User: What is the target?

Reply: It is DhaM, the phosphoryl donor subunit of an Enterococcus dihydroxyacetone kinase, or possibly one domain of it. The site spans a strand, a neighbouring loop, flanking helices and the chain's end. Structures and binding effects here are model predictions, not experimental findings.

User: The binder is a nanobody, numbered sequentially along its chain, as is the target.

Target: MNGILLVSHSKKITDGLKEMIEEMIGTDSKASIYSLGGMEDGRLGTSATKILDGIQECKDFRNIFIFCDIGSAVLSAEVAIEMASEELLKKIMLIDAPLVEGAFTVSVQASVMNSKEDILKDILSYY

Starting nanobody: QVQLVESGGGLVQAGGSLRLSCAASGRTSDIASMGWFRQAQGKEREFVATINWSVGITYYTNSVKGRFTISRDDATNTVYLQMNSLKPEDTAIYYCAADNIPRLFRPTRVSVYDYWGQGTQVTVSS

Co-folded model of the target and the binder:
């Protein structure tokens, strides 16, 4: 299993992106998509606690890929990553790519692949 | 908690080569990536190259692609920058930097990096 963590100031953005990705990657997917945009109560903003909770839900996964929409969302994700255990840090990769295009590209590969290197081959060719 | 020391700078003629080294010490298990920045006199510090520690993926600014190669030595926690076909425009102080967040791509902003070396001067004469 691979975790795809979507971070934005807007819960609606990450909910919509999750829906789009899940429609495309099918039922035999190795990728689990997490909508982590917005505050815990759904207001605009980012929550490092919400992001860390998402990371911890993926504790038994092979890889955890995190995507953010803009700079302040990146800062919240970085705080969450710094709070994660050493074991989880080995699985995490913060992907500094456009949220929609990056998450879609990686999710397609993560839906069928296990190794970090194989999953990242396609996105490496674009950036 | 991480200390970075650069070496290998100097004076070289255009078309020449230099190899920079950056040795990391202290809590090096926290390092997720290392890279090189440079600052020419009167200019802002700019990105040159990075290497991701876990997957070995490298990224370069366009003006150095094909001429500069970043590499690492896990055993010594050392990063190298091999600079070939040097141009007067490459003249700058070169800084080593380290980031403890495991990230891919575009770690090109100075603010991303928590740890910095003192810098080493590279001067390319025409």
């Amino acid at each position: 299993m691979n975790g795809i963590l979507l971070v934005s100031h807007s819960k609606k953005i990450t909910d919509g992106l999750k829906e789009m990705i899940e429609e495309m990657i099918g039922t035999d997917s190795k990728a689990s998509i997490y909508s982590l945009g917005g505050m815990e109560d759904g207001r605009l903003g980012t929550s490092a606690t919400k992001i860390l909770d998402g990371i911890q839900e993926c504790k038994d996964f092979r890889n955890i890929f995190i995507f953010c929409d803009i700079g302040s969302a990146v800062l919240s994700a970085e705080v969450a990553i710094e709070m994660a255990s050493e074991e989880l840090l080995k699985k995490i990769m913060l992907i500094d790519a456009p949220l929609v295009e990056g998450a879609f590209t990686v999710s397609v590969q993560a839906s069928v692949m296990n190794s970090k290197e194989d999953i990242l081959k396609d996105i490496l060719s674009y950036y | 908690q991480v200390q970075l020391v650069e070496s290998g700078g100097g004076l070289v003629q255009a078309g020449g080569s230099l190899r920079l080294s950056c040795a990391a010490s202290g809590r090096t298990s926290d390092i997720a990536s290392m890279g090189w920045f440079r600052q020419a006199q009167g200019k802002e510090r700019e990105f040159v190259a990075t290497i991701n520690w876990s997957v070995g993926i490298t990224y370069y600014t366009n003006s150095v692609k094909g001429r500069f190669t970043i590499s690492r030595d896990d055993a010594t926690n050392t990063v190298y920058l091999q600079m070939n076909s040097l141009k007067p425009e490459d003249t700058a102080i070169y800084y080593c930097a380290a980031d403890n967040i495991p990230r891919l791509f575009r770690p090109t902003r100075v603010s991303v990096y928590d740890y910095w070396g003192q810098g080493t001067q590279v001067t390319v004469s025409s």

The first trial combines S54->Y, I101->H, R103->N and L104->S. What happens?

Reply: In the binder's CDR2, S54 grazes target M93 and K116. In CDR3, I101 lies against target E78, I81 and E82, and R103 forms a salt bridge with E78. L104 nestles among target M93, I95, L120 and L124, with backbone hydrogen bonds to L94 and D96. The modelled interaction gets much weaker, so the starting design remains the running best. No reliable pose emerges, perhaps because charge pairing and hydrophobic packing are disrupted together.

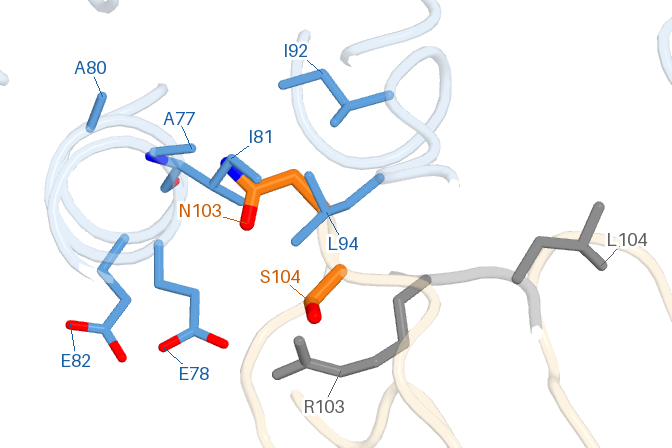
L104->S and R103->N are overlaid on the earlier pose near target E78, I81 and L94, with old side chains gray, new ones orange and target residues blue. In every panel, a dashed line is a polar contact in that particular model; the text goes by what most predictions agree on, which may be fewer bonds.

User: What about V55->L?

Reply: This CDR2 valine touches target M93, K116 and E117. The substitution is predicted to be beneficial and joins the running best. Leucine packs only against E117 in this model, and binder P102 loses target I81, so the contacts do not explain the gain.

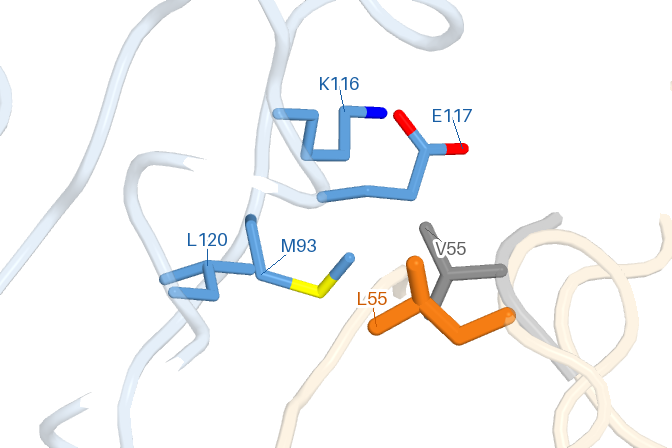
V55->L is shown with target M93, K116 and E117.

User: And I101->H alone?

Reply: The isoleucine rests on target E78, I81, E82 and L94. The change is predicted to be strongly deleterious and is discarded. The binder finds no dependable placement, suggesting that a flat, polar ring suits this partly hydrophobic patch poorly.

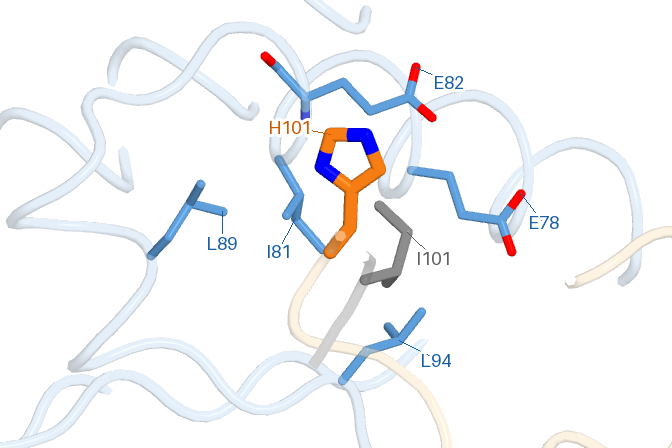
I101->H is overlaid on the earlier pose beside target E78, I81, E82 and L94.

User: What does F105->G do?

Reply: The CDR3 phenylalanine contacts target I95, D96, A97, I123, L124 and Y127. Without it the modelled interaction gets stronger, and glycine is carried forward. G105 only brushes target D96 and Y127, but binder Y59 now reaches Y127, and binder P102 meets target I81 and L89. Less bulk or a more flexible backbone may let the loop settle better.

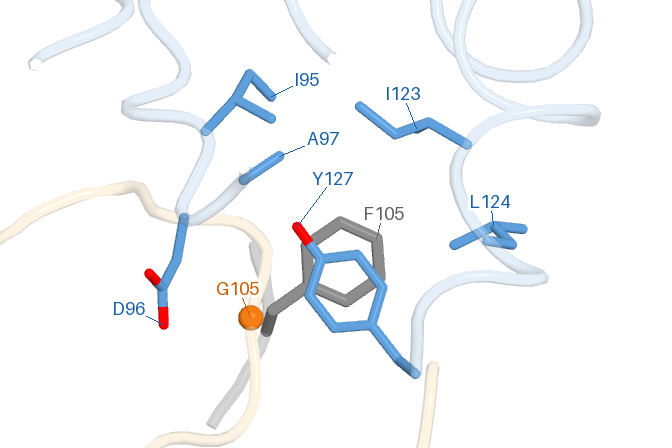
F105->G appears with target I95, D96, L124 and Y127.

User: What if position 55 reverts, L55->V?

Reply: In the running best, leucine touches target M93, K116 and E117. Reverting weakens the modelled interaction, so leucine stays. Valine retains only K116, and its shorter reach may explain why both comparisons favor leucine.

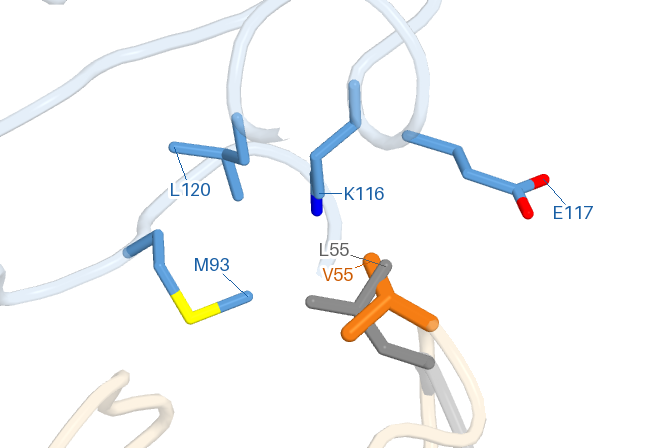
L55->V is drawn beside target M93, K116 and E117.

User: How do I101->L, P102->F, G105->V and P107->L fare together?

Reply: All are in CDR3. I101 covers target E78, I81, E82 and L94, while P102 sits against target I81, L89 and I92 and makes a backbone hydrogen bond to L94. G105 skims target D96 and Y127, and P107 has no stable contact. The set is predicted to be highly deleterious and is dropped. No credible pose remains. Replacing two prolines and a glycine could reshape the loop, but no single substitution can be blamed.

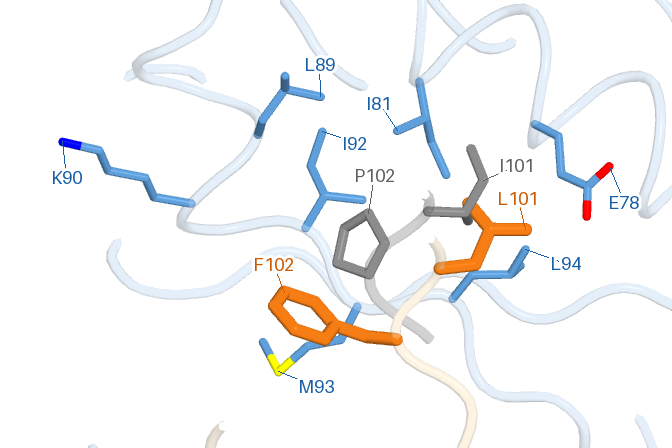
P102->F and I101->L are shown near target I81, L89, I92 and L94.

User: What about Y59->V with R103->T?

Reply: Y59, in CDR2, leans on target Y127, and R103 pairs with target E78 while packing against L94. The modelled interaction becomes far weaker, and neither is kept. The pose is uncertain. Short, uncharged threonine cannot make the salt bridge, a plausible cause, though the effect of valine is not separated from it.

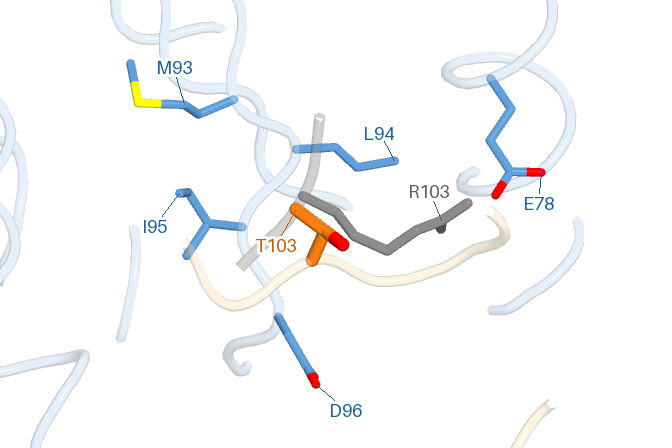
R103->T appears with target E78, L94 and D96.

User: And D30->S with P102->Q?

Reply: D30, in CDR1, sits near the like charge of target E86. P102 contacts target I81, L89 and I92 and bonds to the L94 backbone. The pair is predicted to be neutral and is not adopted. Serine barely reaches E86. Glutamine keeps the L94 bond and adds hydrogen bonds to target K116 and the backbone of L89, K90 and I92. Binder L55, Y59 and R106 lose contacts, which may offset those gains.

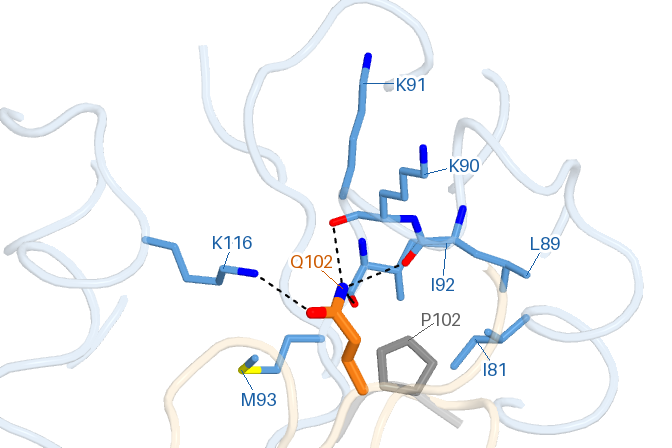
P102->Q is drawn with target L89, K90, I92 and K116.

User: Does N100->K change anything?

Reply: This CDR3 asparagine grazes target E82. The modelled interaction is essentially unchanged, so asparagine stays. Lysine forms a salt bridge with E82, but an exposed ion pair may barely repay the cost of shedding water.

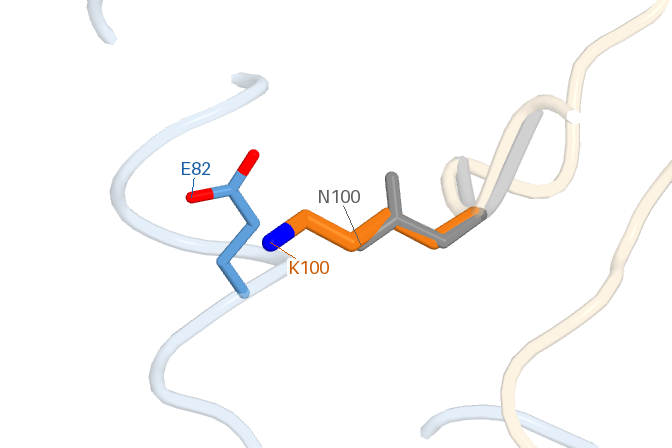
N100->K is shown beside target E82.

User: What about S33->A?

Reply: S33, in CDR1, has no lasting target contact. The substitution is predicted to be neutral and is set aside. Alanine makes no steady contact either, which probably explains the result.

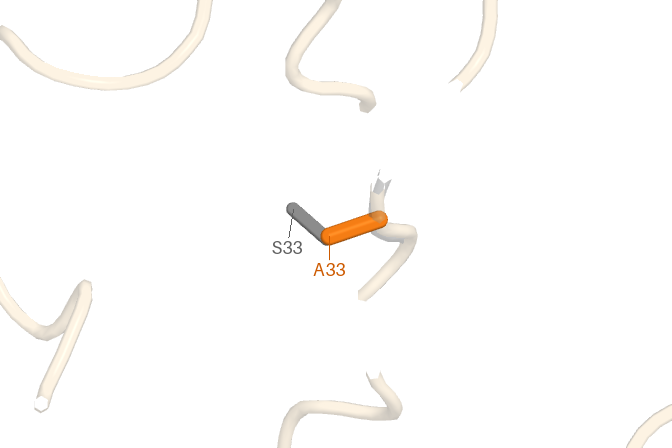
S33->A is shown with no target residue close enough to draw.

User: How does D30->I fare?

Reply: The aspartate still faces the negative charge of target E86. A stronger modelled interaction makes this variant the running best. Isoleucine packs against E86, and binder R27 gains contact there too. Charge relief may help, but serine also removed the charge in a neutral pair, so the added packing probably matters.

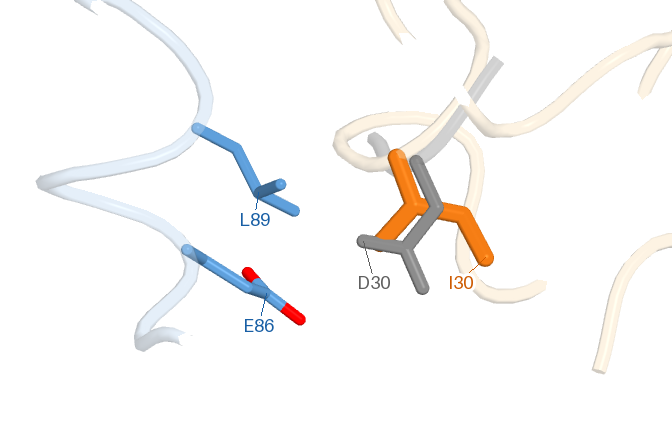
D30->I appears with target E86 and L89.

User: And N100->K on this background?

Reply: N100 still only brushes target E82. The prediction is again neutral, and the running best stands. Lysine packs against E82 without a salt bridge, while binder R27 loses target E86, possibly an even trade.

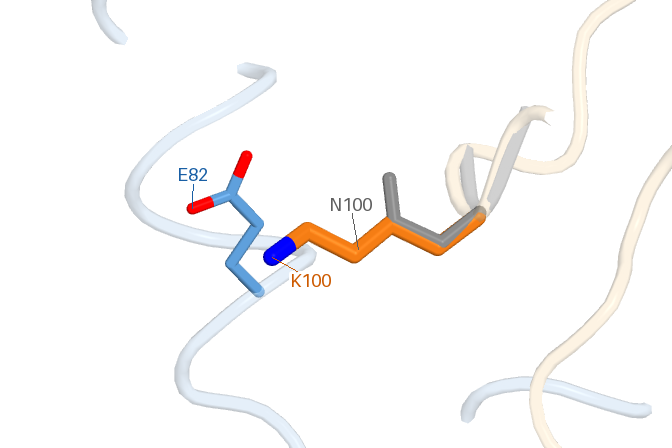
N100->K is drawn next to target E82.

User: What happens with S33->A, I57->R, N100->K and R109->E together?

Reply: I57, in CDR2, rests on target L124, and N100 skims target E82. Neither S33 nor CDR3's R109 contacts the target steadily. The combination is predicted to be beneficial, and all four are carried forward. R57 keeps the L124 packing and hydrogen bonds to the backbone of target L124 and Y127. K100 pairs with target E82, while A33 and E109 stay out of contact. Binder R106 gains a salt bridge to target E78, and binder S54 a hydrogen bond to target K116, though a few packing contacts disappear. Since S33->A and N100->K were neutral alone, R57 is a plausible contributor, but its effect is not isolated.

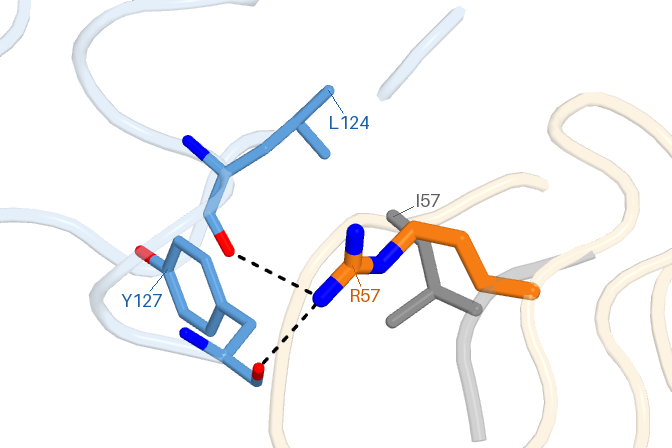
I57->R is shown with target L124 and Y127.

User: What about P107->V with D114->S?

Reply: Neither CDR3 residue holds a contact in the running best. The modelled interaction strengthens, and both substitutions are kept. The new residues make no steady contacts either, although binder L55 regains target E117. The cause is unclear and may be indirect, through loop shape or the removal of negative charge.

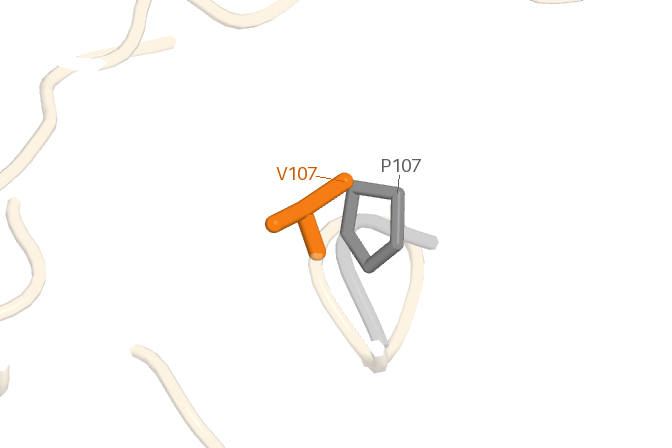
P107->V is shown with no target residue near enough to draw.

User: What does R106->G do?

Reply: This CDR3 arginine forms a salt bridge with target E78 and lies against D96. Replacing it is predicted to be deleterious, so arginine remains. Glycine offers a backbone hydrogen bond to D96, and binder L104 loses target I123. This acidic patch seems to prefer a long, positive side chain.

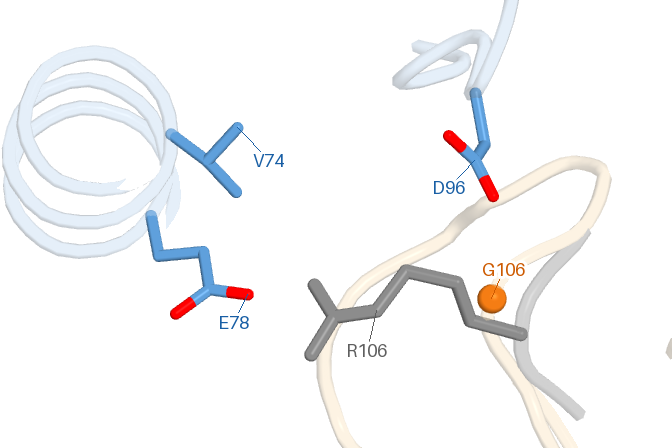
R106->G appears with target V74, E78 and D96.

User: And Y59->I?

Reply: The tyrosine packs against target Y127. The modelled interaction holds about level, and tyrosine is retained. Isoleucine hardly reaches Y127, but binder R57 now packs there, perhaps compensating.

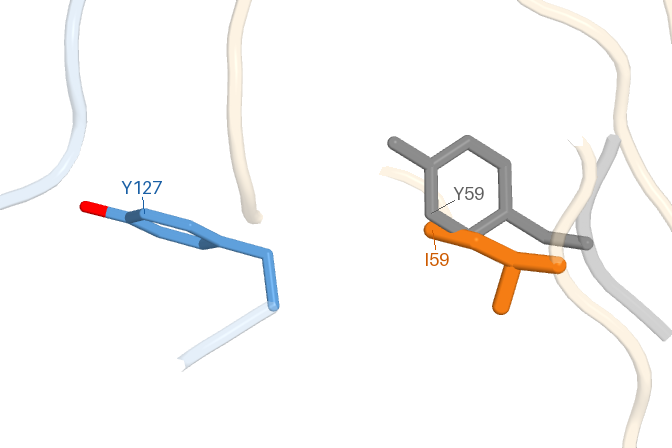
Y59->I is drawn beside target Y127.

User: How do R27->Y, I30->L, R57->Y and L104->W fare?

Reply: In CDR1, R27 forms a salt bridge with target E86, and I30 touches target L89. R57 bonds to the backbone of target L124 and Y127. L104 sits among target M93, I95, I123, L124 and Y127. The modelled interaction gets much weaker, and the set is rejected. Neither new tyrosine holds a contact, and L30 only grazes E86 and L89. W104 keeps the backbone bonds to target L94 and D96 and most of the packing, but loses M93. The lost arginine contacts may matter, though the effects cannot be separated.

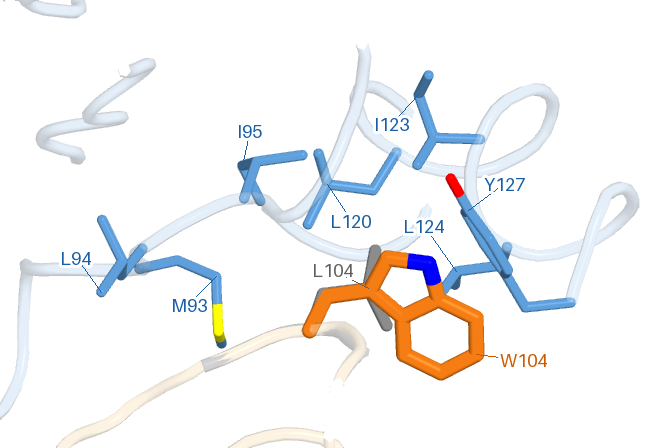
L104->W is shown among target M93, I95, I123, L124 and Y127.

User: What about Y59->F?

Reply: Y59 still rests on target Y127. The substitution is predicted to be neutral, leaving the running best as it is. Phenylalanine preserves that packing, suggesting the hydroxyl is dispensable, while binder L55 loses target E117.

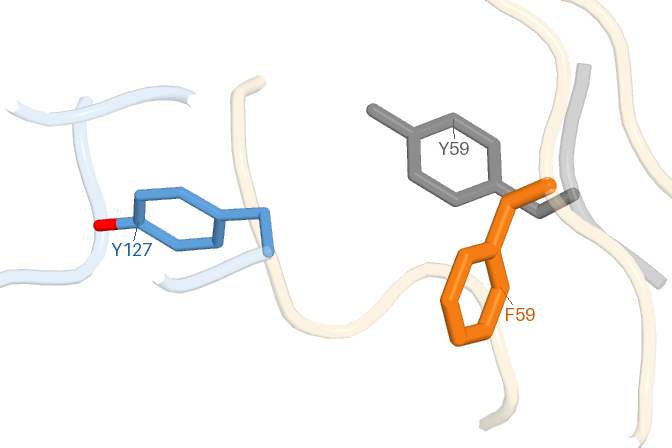
Y59->F appears next to target Y127.

User: Which design comes out best overall?

Reply: It carries D30->I, S33->A, V55->L, I57->R, N100->K, F105->G, P107->V, R109->E and D114->S. Its modelled interaction is far stronger than the starting design's, and its interface is confidently predicted.

Final nanobody: QVQLVESGGGLVQAGGSLRLSCAASGRTSIIAAMGWFRQAQGKEREFVATINWSLGRTYYTNSVKGRFTISRDDATNTVYLQMNSLKPEDTAIYYCAADKIPRLGRVTEVSVYSYWGQGTQVTVSS

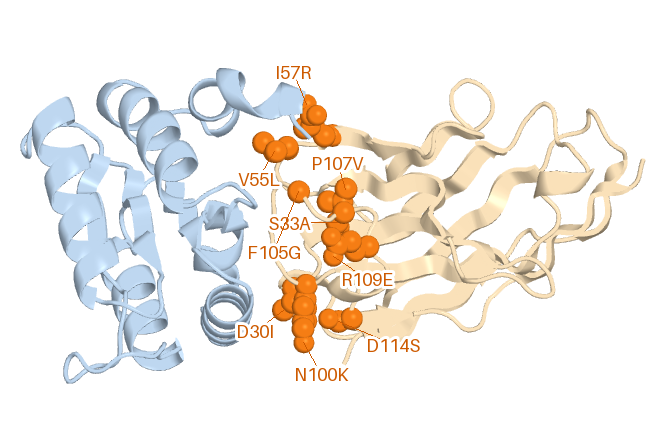
The whole final complex has the target in pale blue and the binder in pale orange, with side chains that differ from the start as orange spheres.

User: What does this target want from a binder?

Reply: The predictions favor a CDR3 whose backbone pairs with target L94 and D96 through positions 102 and 104. Aliphatic side chains flank that pairing, with binder I101 against target I81 and L94, and binder L104 against target M93, I95, I123 and L124. Glycine is preferred to phenylalanine at 105.

Positive side chains suit the acidic rim. Binder R103 and R106 meet target E78, and binder R27 meets target E86, while the pairing of binder K100 with target E82 adds little alone. The predictions also favor isoleucine over aspartate at 30 and leucine over valine at 55. Arginine at 57 fits the target's exposed terminal backbone, and 59 tolerates phenylalanine or isoleucine.

They argue against histidine at 101, glycine at 106 and an acid facing target E86. Replacing R103, L104 or the other contacting arginines also looks risky, although that evidence comes only from combined substitutions.